# An antibody Fv against a bacterial cupin domain-containing protein

The starting design was an antibody Fv that sat across strands and loops of a bacterial cupin domain-containing protein, with both chains meeting at the target's C-terminal tail.

Target: MQDRVFKLQELAKFDAKVPQKVMVYQSDKTLGAMWCLEPGQEVFLHQHPNADDVWICLEGESGLYFAGEGKEVEISKGVAILAKAGQTHGMRNTGSDRFVFIGIAAPVPVETEKLE

Starting design: VH: QVQLQQSDAELVKPGASVKISCKASGYTFTDYLIHWVKQKPEQGLEWIGYINTNNGKAKYNEKFKGKATLTADKSSSTAYMQLNSLTSEDSAVYFCKMGAAGYWGQGTTLTVSS VL: DIVMTQSQKFMSTSLGNRVSVTCKASQNINFELAWFQQKPGQSPKTLIYSASNRFSGVPDRFTGSGSGTDFTLTINNVQSEDLAEYFCQQGLSLPYTFGGGTKLEIK

Predicted complex (target, then binder):
């Protein structure tokens, strides 16, 4: 069941300097990747021109979701965020504890475009 | 069976323009971007840009802005690259590609000579 | 621009051997890395996407590994048809830059 059942707590990785992105799985249809953020770390603003990206917050009390153009909302464990194809999205851990979310994106291969 | 069929090789004079086509089949055209890549023998591969086949918007490598214009026609499942103001530096093989890491066209050789 | 470096321009090996082609990014690209194979006189073919995922139809003797800045394409049990040039490409930031390529020769 290693190719079907994924224990996310066991897969999580953290680094003091670099936010960690962990590939959870990738199928012919979708990709699952998990972001693991120490306090103050962020996922840069980006978009997927060809894919929807659903973020599901697994751990953390205070994350700042930024949609671009100054649009921001604070989120926490149990919140889901949909970024449709072409919609910019990013996250910053504004809390004092670790912040973890999983992204499910489709279709694959997912194209990525980092914004400055 | 996915296929990207590109138009035939071109021999053109400096200053001219050319329009290279890339006809897609075997998949839903609007589900994937079409990327364009330039290859010169000694200079390797260069990413030119992509066309979003669903909404018609293009993104370019800054080196190719003004040189290349990318378009797509949903009704014929065909992407196009127009290259303008041709010089000998534009002589290369040009590829289209389905998405960032998908199927490749067979290539179109462009020769610009006086 | 993100610079992709393939430090080995040429590699030579024998049938059945294991070879590794390396690719280094000038900055963190997470796993946004693809590998392509181009045989002499042919268009490139996609081998690997997202650093480790084999593209459709690619034999399982081709494996990709790495994340961040250091990536490896490993070819196990090298076959005569593996005579080709291998390129990496980052897919994170425009422009989506390629490595300079690594030519593999089979003795």
């Amino acid at each position: 069941m290693q190719d079907r059942v994924f224990k996310l707590q066991e897969l999580a990785k953290f680094d003091a300097k670099v936010p960690q992105k962990v590939m959870v799985y990738q199928s012919d249809k979708t990709l699952g990747a998990m972001w693991c953020l120490e306090p103050g770390q962020e996922v840069f603003l980006h978009q997927h021109p060809n894919a929807d990206d659903v973020w599901i917050c697994l751990e953390g009390e205070s994350g700042l979701y930024f949609a671009g153009e100054g649009k921001e909302v604070e989120i926490s464990k149990g919140v889901a965020i949909l970024a449709k194809a072409g919609q910019t999205h990013g996250m910053r851990n504004t809390g004092s504890d670790r912040f973890v979310f999983i992204g499910i994106a489709a279709p694959v291969p997912v194209e990525t475009e980092k914004l400055e | 069976q996915v296929q990207l069929q590109q138009s035939d090789a071109e021999l053109v004079k400096p200053g001219a323009s050319v329009k290279i086509s890339c006809k897609a089949s075997g998949y839903t055209f609007t589900d994937y971007l079409i990327h364009w890549v330039k290859q010169k023998p000694e200079q390797g591969l260069e990413w030119i840009g992509y066309i979003n086949t669903n909404n018609g918007k293009a993104k370019y490598n800054e080196k190719f802005k003004g040189k290349a214009t990318l378009t797509a026609d949903k009704s014929s499942s065909t992407a196009y690259m127009q290259l303008n103001s041709l010089t000998s530096e534009d002589s290369a093989v040009y590829f289209c590609k389905m998405g960032a890491a998908g199927y490749w066209g067979q290539g179109t050789t462009l020769t610009v000579s006086s | 621009d993100i610079v992709m470096t393939q430090s080995q321009k040429f590699m030579s090996t024998s049938l059945g051997n294991r070879v590794s082609v390396t690719c280094k990014a000038s900055q963190n690209i997470n796993f946004e890395l693809a590998w392509f194979q181009q045989k002499p006189g042919q268009s490139p073919k996609t081998l690997i996407y997202s650093a480790s995922n084999r593209f459709s139809g690619v034999p399982d003797r081709f494996t990709g590994s790495g994340s961040g800045t250091d990536f490896t394409l490993t070819i196990n049990n090298v076959q005569s048809e593996d005579l080709a040039e291998y390129f990496c490409q980052q897919g994170l930031s425009l422009p989506y830059t390629f490595g300079g390529g690594t030519k593999l020769e089979i003795k």

Numbering runs sequentially along each chain. Binder residues carry VH or VL, and all others belong to the target. Nothing was measured in the lab: the structures and the effects of all mutations were computed.

VH L33, VH H35 and VH A100 surrounded E111 in the tail, while VH Y50 and VH K59 held E113. VL Y96 and VL L92 hydrogen-bonded to the backbone of T112 and K114, respectively. Over on the strands, CDR-L1 covered K21, M23 and A33, and CDR-L2 met Q26.

## The strand face and the rim of the tail

Step 1 made VL F31→L, and predicted affinity was lower. The CDR-L1 phenylalanine had lain against K21, M23 and A33, whereas leucine reached only the first two, and neighbouring VL N30 moved from K21 to W35. This patch probably needed the breadth of the ring. The starting design remained the parent.

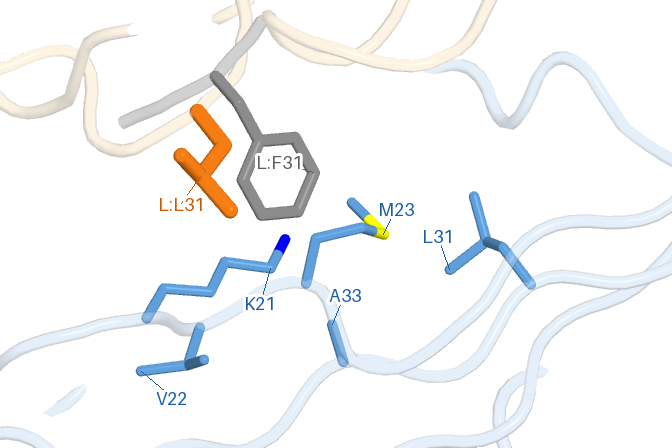
VL F31→L beside target K21, M23 and A33, with the old side chain gray, the new one orange and target residues blue. Throughout, dashed lines are the polar contacts of just the one model drawn; a bond that most other predictions lack is treated as absent in the text.

Step 2 paired VH N52→D with VL G91→I and was predicted to diminish binding sharply. The original residues had only grazed P49 and T112, respectively, and the variant could not be placed reliably. An added charge near the acidic residues of the tail, or bulk where CDR-L3 had a glycine, could each have been responsible.

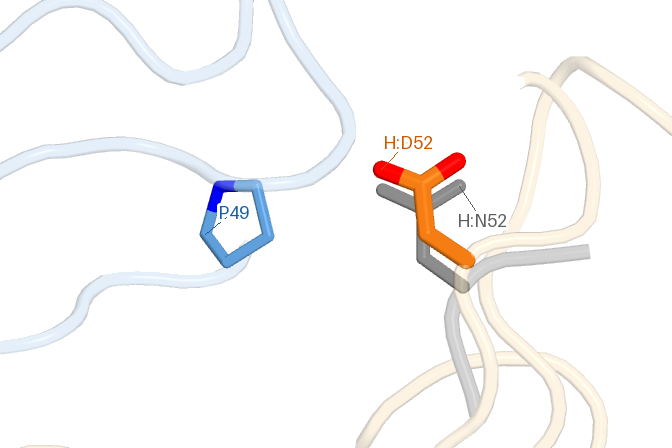
VH N52→D beside target P49.

In step 3, VH A100→Y left predicted affinity about the same. This CDR-H3 position still rested on E111 and hydrogen-bonded to it through the backbone, which may explain its indifference to a much larger side chain. VH L33 picked up a contact with N50, but the mutation was not kept.

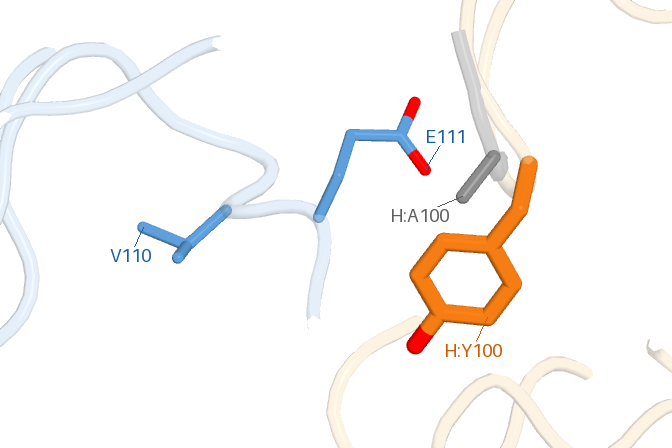
VH A100→Y with target V110 and E111.

VL Y49→I, in step 4, also made little difference to predicted binding. The framework tyrosine had leaned on Q26 and P109; isoleucine merely brushed Q26, and the Fv shifted. VH D31 and VH Y32 engaged N50, while VH lost packing on P49 and hydrogen bonds to E111 and E113. Gains and losses apparently cancelled, and the parent stayed.

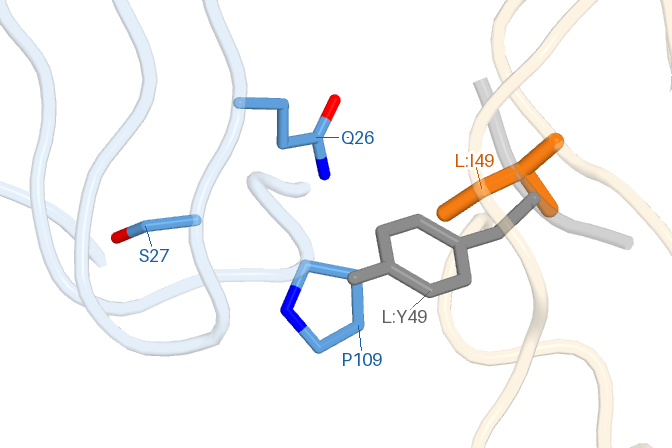
VL Y49→I near target Q26, S27 and P109.

## Around E111, T112 and E113

Step 5 introduced VH L33→K, and predicted affinity was far lower. Leucine had provided a nonpolar surface against P49 and E111, and with lysine no dependable binding mode emerged. A nearby glutamate does not guarantee a useful salt bridge: the cost of partly burying the amine may have outweighed any attraction.

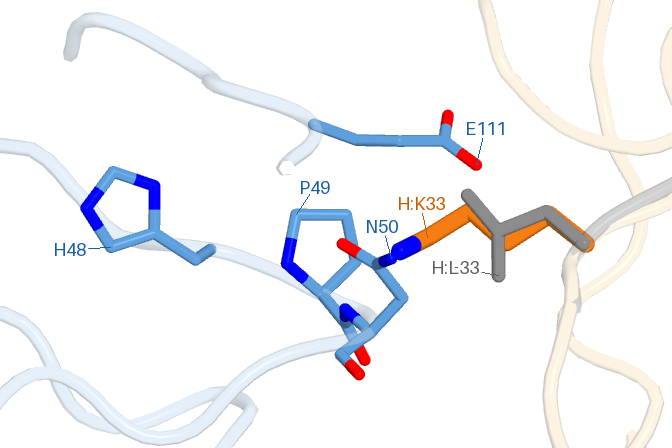
VH L33→K laid onto the parent's pose, with target P49, N50 and E111.

Together, VH Y50→W and VL E32→T in step 6 were predicted to diminish binding greatly. The tyrosine had touched P49 and hydrogen-bonded to E113, and the glutamate had formed a salt bridge with K21 and a hydrogen bond with T112. Tryptophan lacks the hydroxyl and threonine the charge, but the variant's placement was uncertain and neither could be singled out.

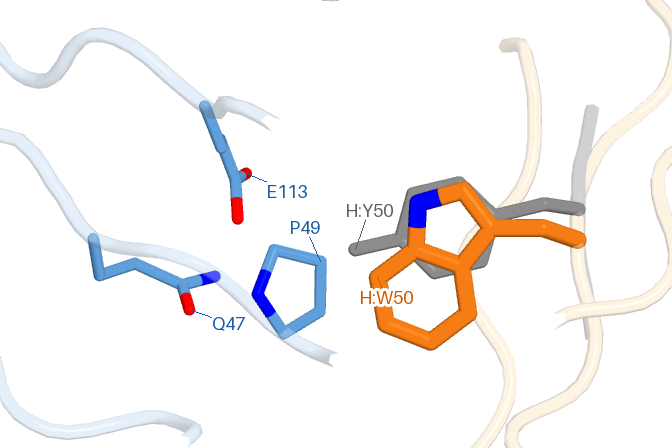
VH Y50→W among target Q47, P49 and E113.

With VH G99→R in step 7, predicted affinity was again much lower. The glycine had made only glancing contact with E111, and the variant had no trustworthy pose. I suspect there was no room for arginine, or that the short CDR-H3 depended on glycine for its shape.

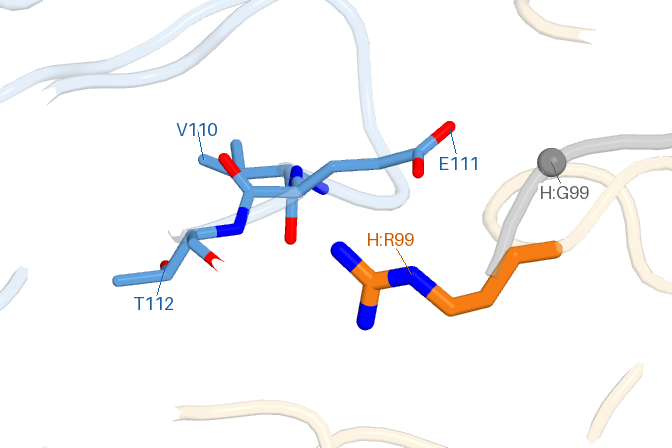
VH G99→R superimposed on the parent's pose, beside target V110, E111 and T112.

Step 8 combined VH N52→F with VL Y96→H, for a large drop in predicted affinity. The asparagine had scarcely met P49, while the tyrosine had hydrogen-bonded to the T112 backbone. The shorter histidine might have missed that bond, or phenylalanine might have crowded the rim; the modelled complex was too uncertain to tell.

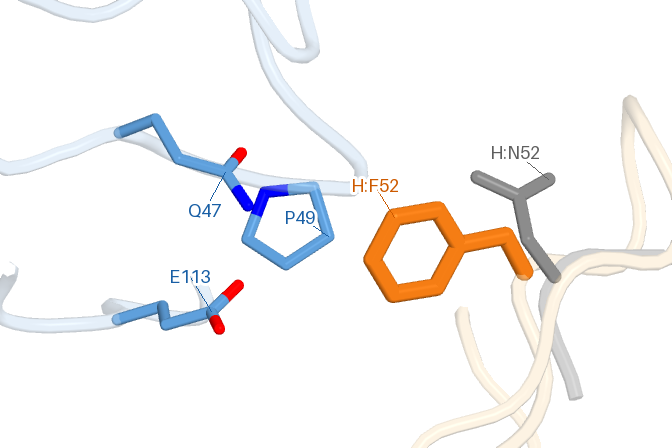
VH N52→F near target Q47, P49 and E113.

On its own, VL E32→L in step 9 was predicted to diminish binding severely. Leucine could replace neither the salt bridge to K21 nor the hydrogen bond to T112, and no convincing pose remained. The likely problem was a greasy side chain facing polar partners. The starting design was still the parent.

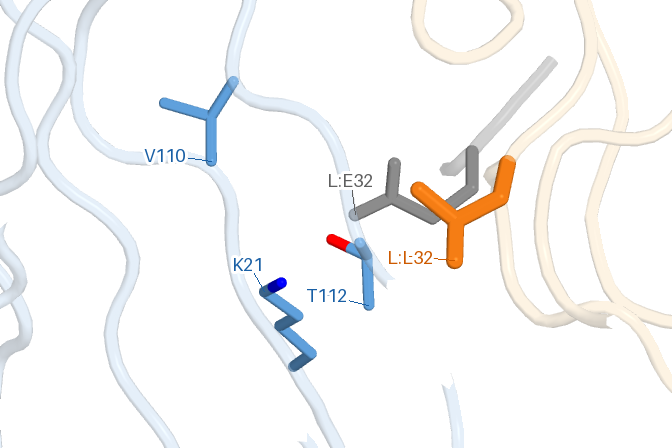
VL E32→L with target K21, V110 and T112.

## The edges near K114 and K21

Step 10, VL S93→G, left predicted affinity essentially unchanged. Serine had only skimmed K114, and glycine made no consistent contact, although VL L92 gained packing against T112. This side chain seemed to contribute little, and the mutation was set aside.

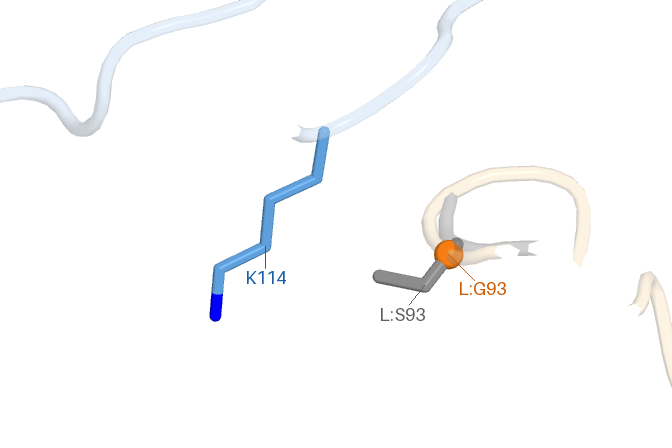
VL S93→G beside target K114.

After VL N30→I in step 11, predicted affinity stayed roughly level. Isoleucine kept the contact with K21 and added the aromatic W35 and F44, but VL F31 lost A33 and VL E32 lost its salt bridge to K21. New hydrophobic packing perhaps paid for those losses, so that bridge did not look indispensable. The parent was retained.

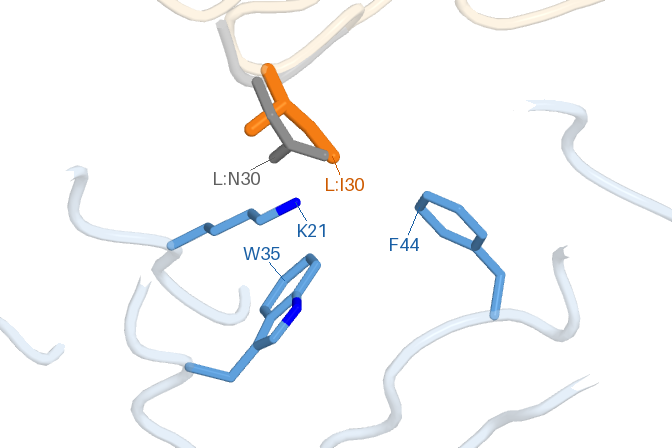
VL N30→I against target K21, W35 and F44.

Step 12 brought VH L33→V and VL N30→R, and predicted affinity was far lower. The variant could not be positioned with confidence. Valine may have been too short to reproduce leucine's packing on P49 and E111, and arginine would have put a positive charge where asparagine met K21. Either could account for the loss.

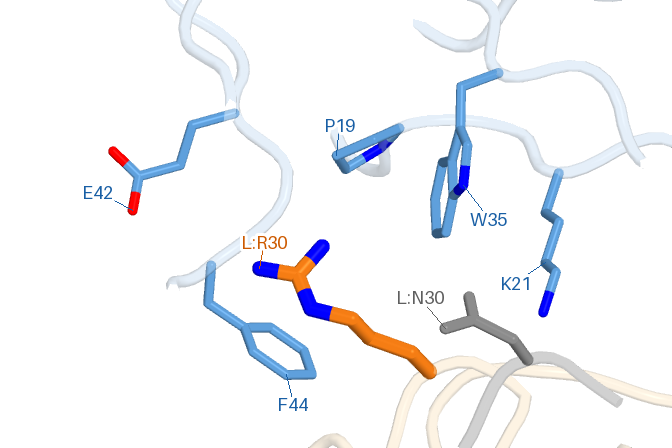
VL N30→R near target K21, W35, E42 and F44.

## The N50 loop and Q26

In step 13, VH D31→T and VL N53→Q were predicted to boost binding. Aspartate had hardly reached N50 and P107, whereas threonine settled against N50; glutamine lay on Q26 as asparagine had. The Fv shifted, and VH Y32 gained a hydrogen bond to N50 and packing on N50 and E111. In exchange, VH L33 left P49, VH K59 lost its salt bridge to E113, and VH A100 stopped packing against E111.

Closer seating of CDR-H1 plausibly helped, though similar N50 contacts had brought no net gain in step 4, and neither mutation was tested alone. The pair was carried forward as the new parent.

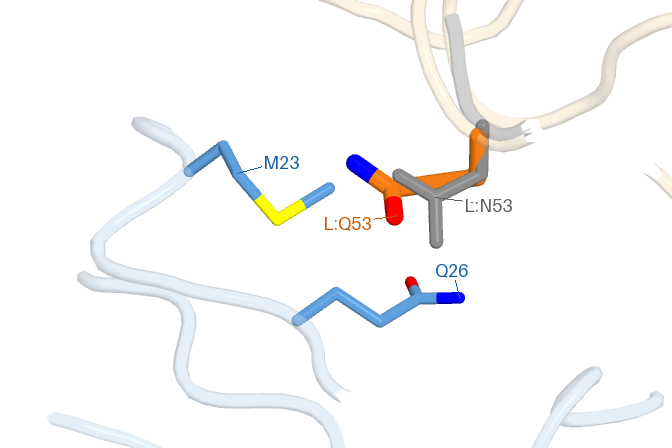
VL N53→Q beside target M23 and Q26.

Step 14 added VH T30→P and VH T31→V, with no appreciable change in predicted affinity. Proline lost a faint contact with P49, and valine left N50 to graze E72 and V73 in a different pose. These contacts did not explain why the prediction held up. Neither mutation was kept.

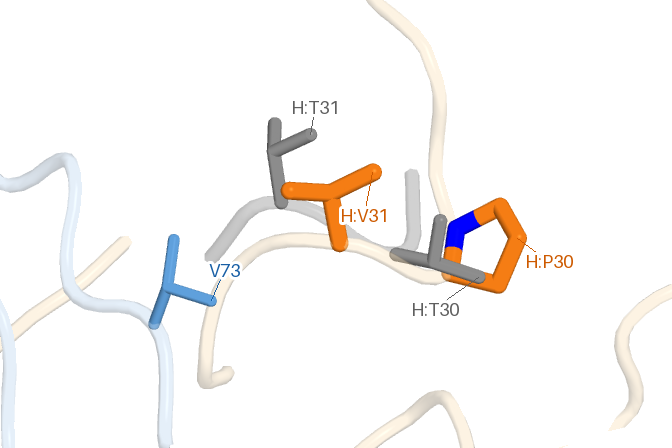
VH T30→P and VH T31→V near target V73, with the parent laid onto the new pose.

## Along E113 and K114

Step 15 made VL L92→G, and predicted affinity was higher. In the parent, leucine no longer packed against F44 and K114 as it had at the start, leaving only a backbone hydrogen bond to K114, which glycine preserved. Elsewhere, VL N30 lost a hydrogen bond to Q20, so the contacts offered no clear reason for the gain. Removing an idle side chain may have let CDR-L3 sit more comfortably. This variant became the parent.

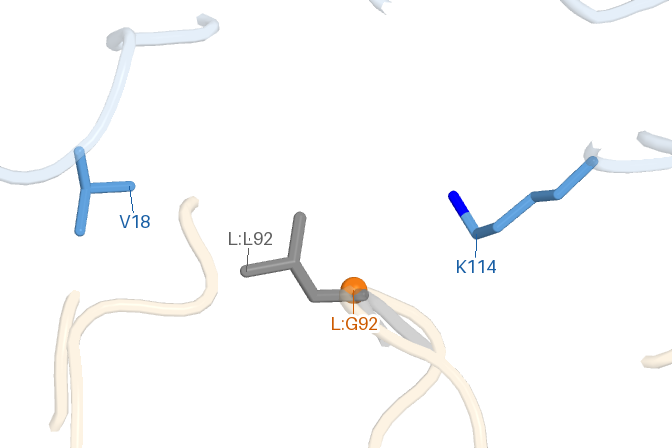
VL L92→G with target V18 and K114.

The pairing of VH L33→Y and VH Y50→I in step 16 was predicted to diminish binding. The new tyrosine kept leucine's packing on E111 and E113, added P49 and hydrogen-bonded to Q47 and E113, but the backbone bond to E111 disappeared. Isoleucine made no lasting contact where the old tyrosine had held E113 and the K114 backbone.

Nearby, VL E32 swapped its salt bridge from K21 to K114, VH N52 and VL N28 lost contacts, and VH Y32 and VH K59 gained hydrogen bonds to the target backbone. The new interactions apparently did not repay the old ones, and the pair was dropped.

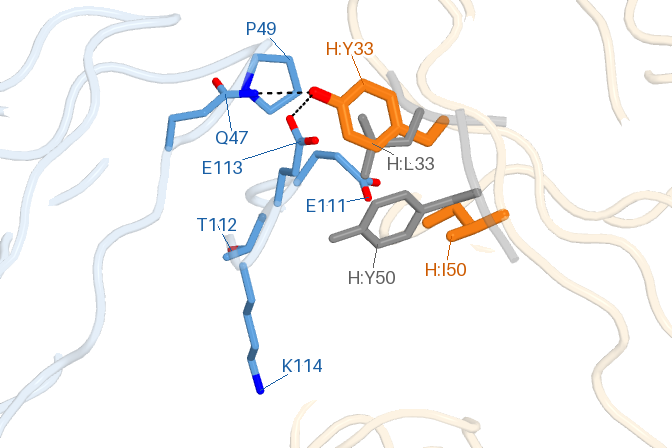
VH L33→Y and VH Y50→I among target Q47, P49, E111, E113 and K114.

## The whole interface

The best design came from step 15 and carried VH D31→T, VL N53→Q and VL L92→G. Its predicted affinity was far higher than at the start, and its interface was modelled with confidence.

Final design: VH: QVQLQQSDAELVKPGASVKISCKASGYTFTTYLIHWVKQKPEQGLEWIGYINTNNGKAKYNEKFKGKATLTADKSSSTAYMQLNSLTSEDSAVYFCKMGAAGYWGQGTTLTVSS VL: DIVMTQSQKFMSTSLGNRVSVTCKASQNINFELAWFQQKPGQSPKTLIYSASQRFSGVPDRFTGSGSGTDFTLTINNVQSEDLAEYFCQQGGSLPYTFGGGTKLEIK

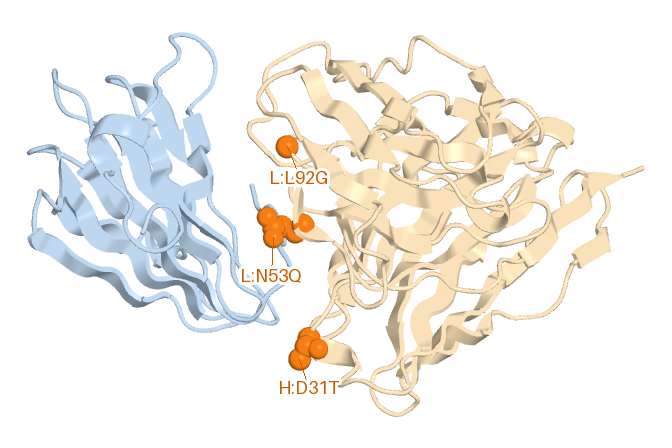
The final complex, with the target pale blue, the binder pale orange and side chains that differ from the start as orange spheres.

The predictions favored a binder that held the tail with hydrogen bonds and close packing. E111 was bonded by VH H35 and the backbones of VH L33 and VH A100, E113 lay against VH Y50 and VH N52, and K114 was held by CDR-L3. On the strands, they favored an aromatic ring at VL F31 over K21, M23 and A33, with an acidic side chain at VL E32. At the flanks, the neutral polar pair VH T31 and VL Q53 suited N50 and Q26, supported by VH Y32, while glycine was preferred to leucine at VL 92.

They argued against lysine in place of VH L33, arginine at VH G99, and leucine at either VL F31 or VL E32. Replacing VH Y50, VH N52, VL G91 or VL Y96 also looked risky, although that evidence came only from paired mutations. Overall, predicted binding improved with modest changes at the edges that left the residues around E111 in place.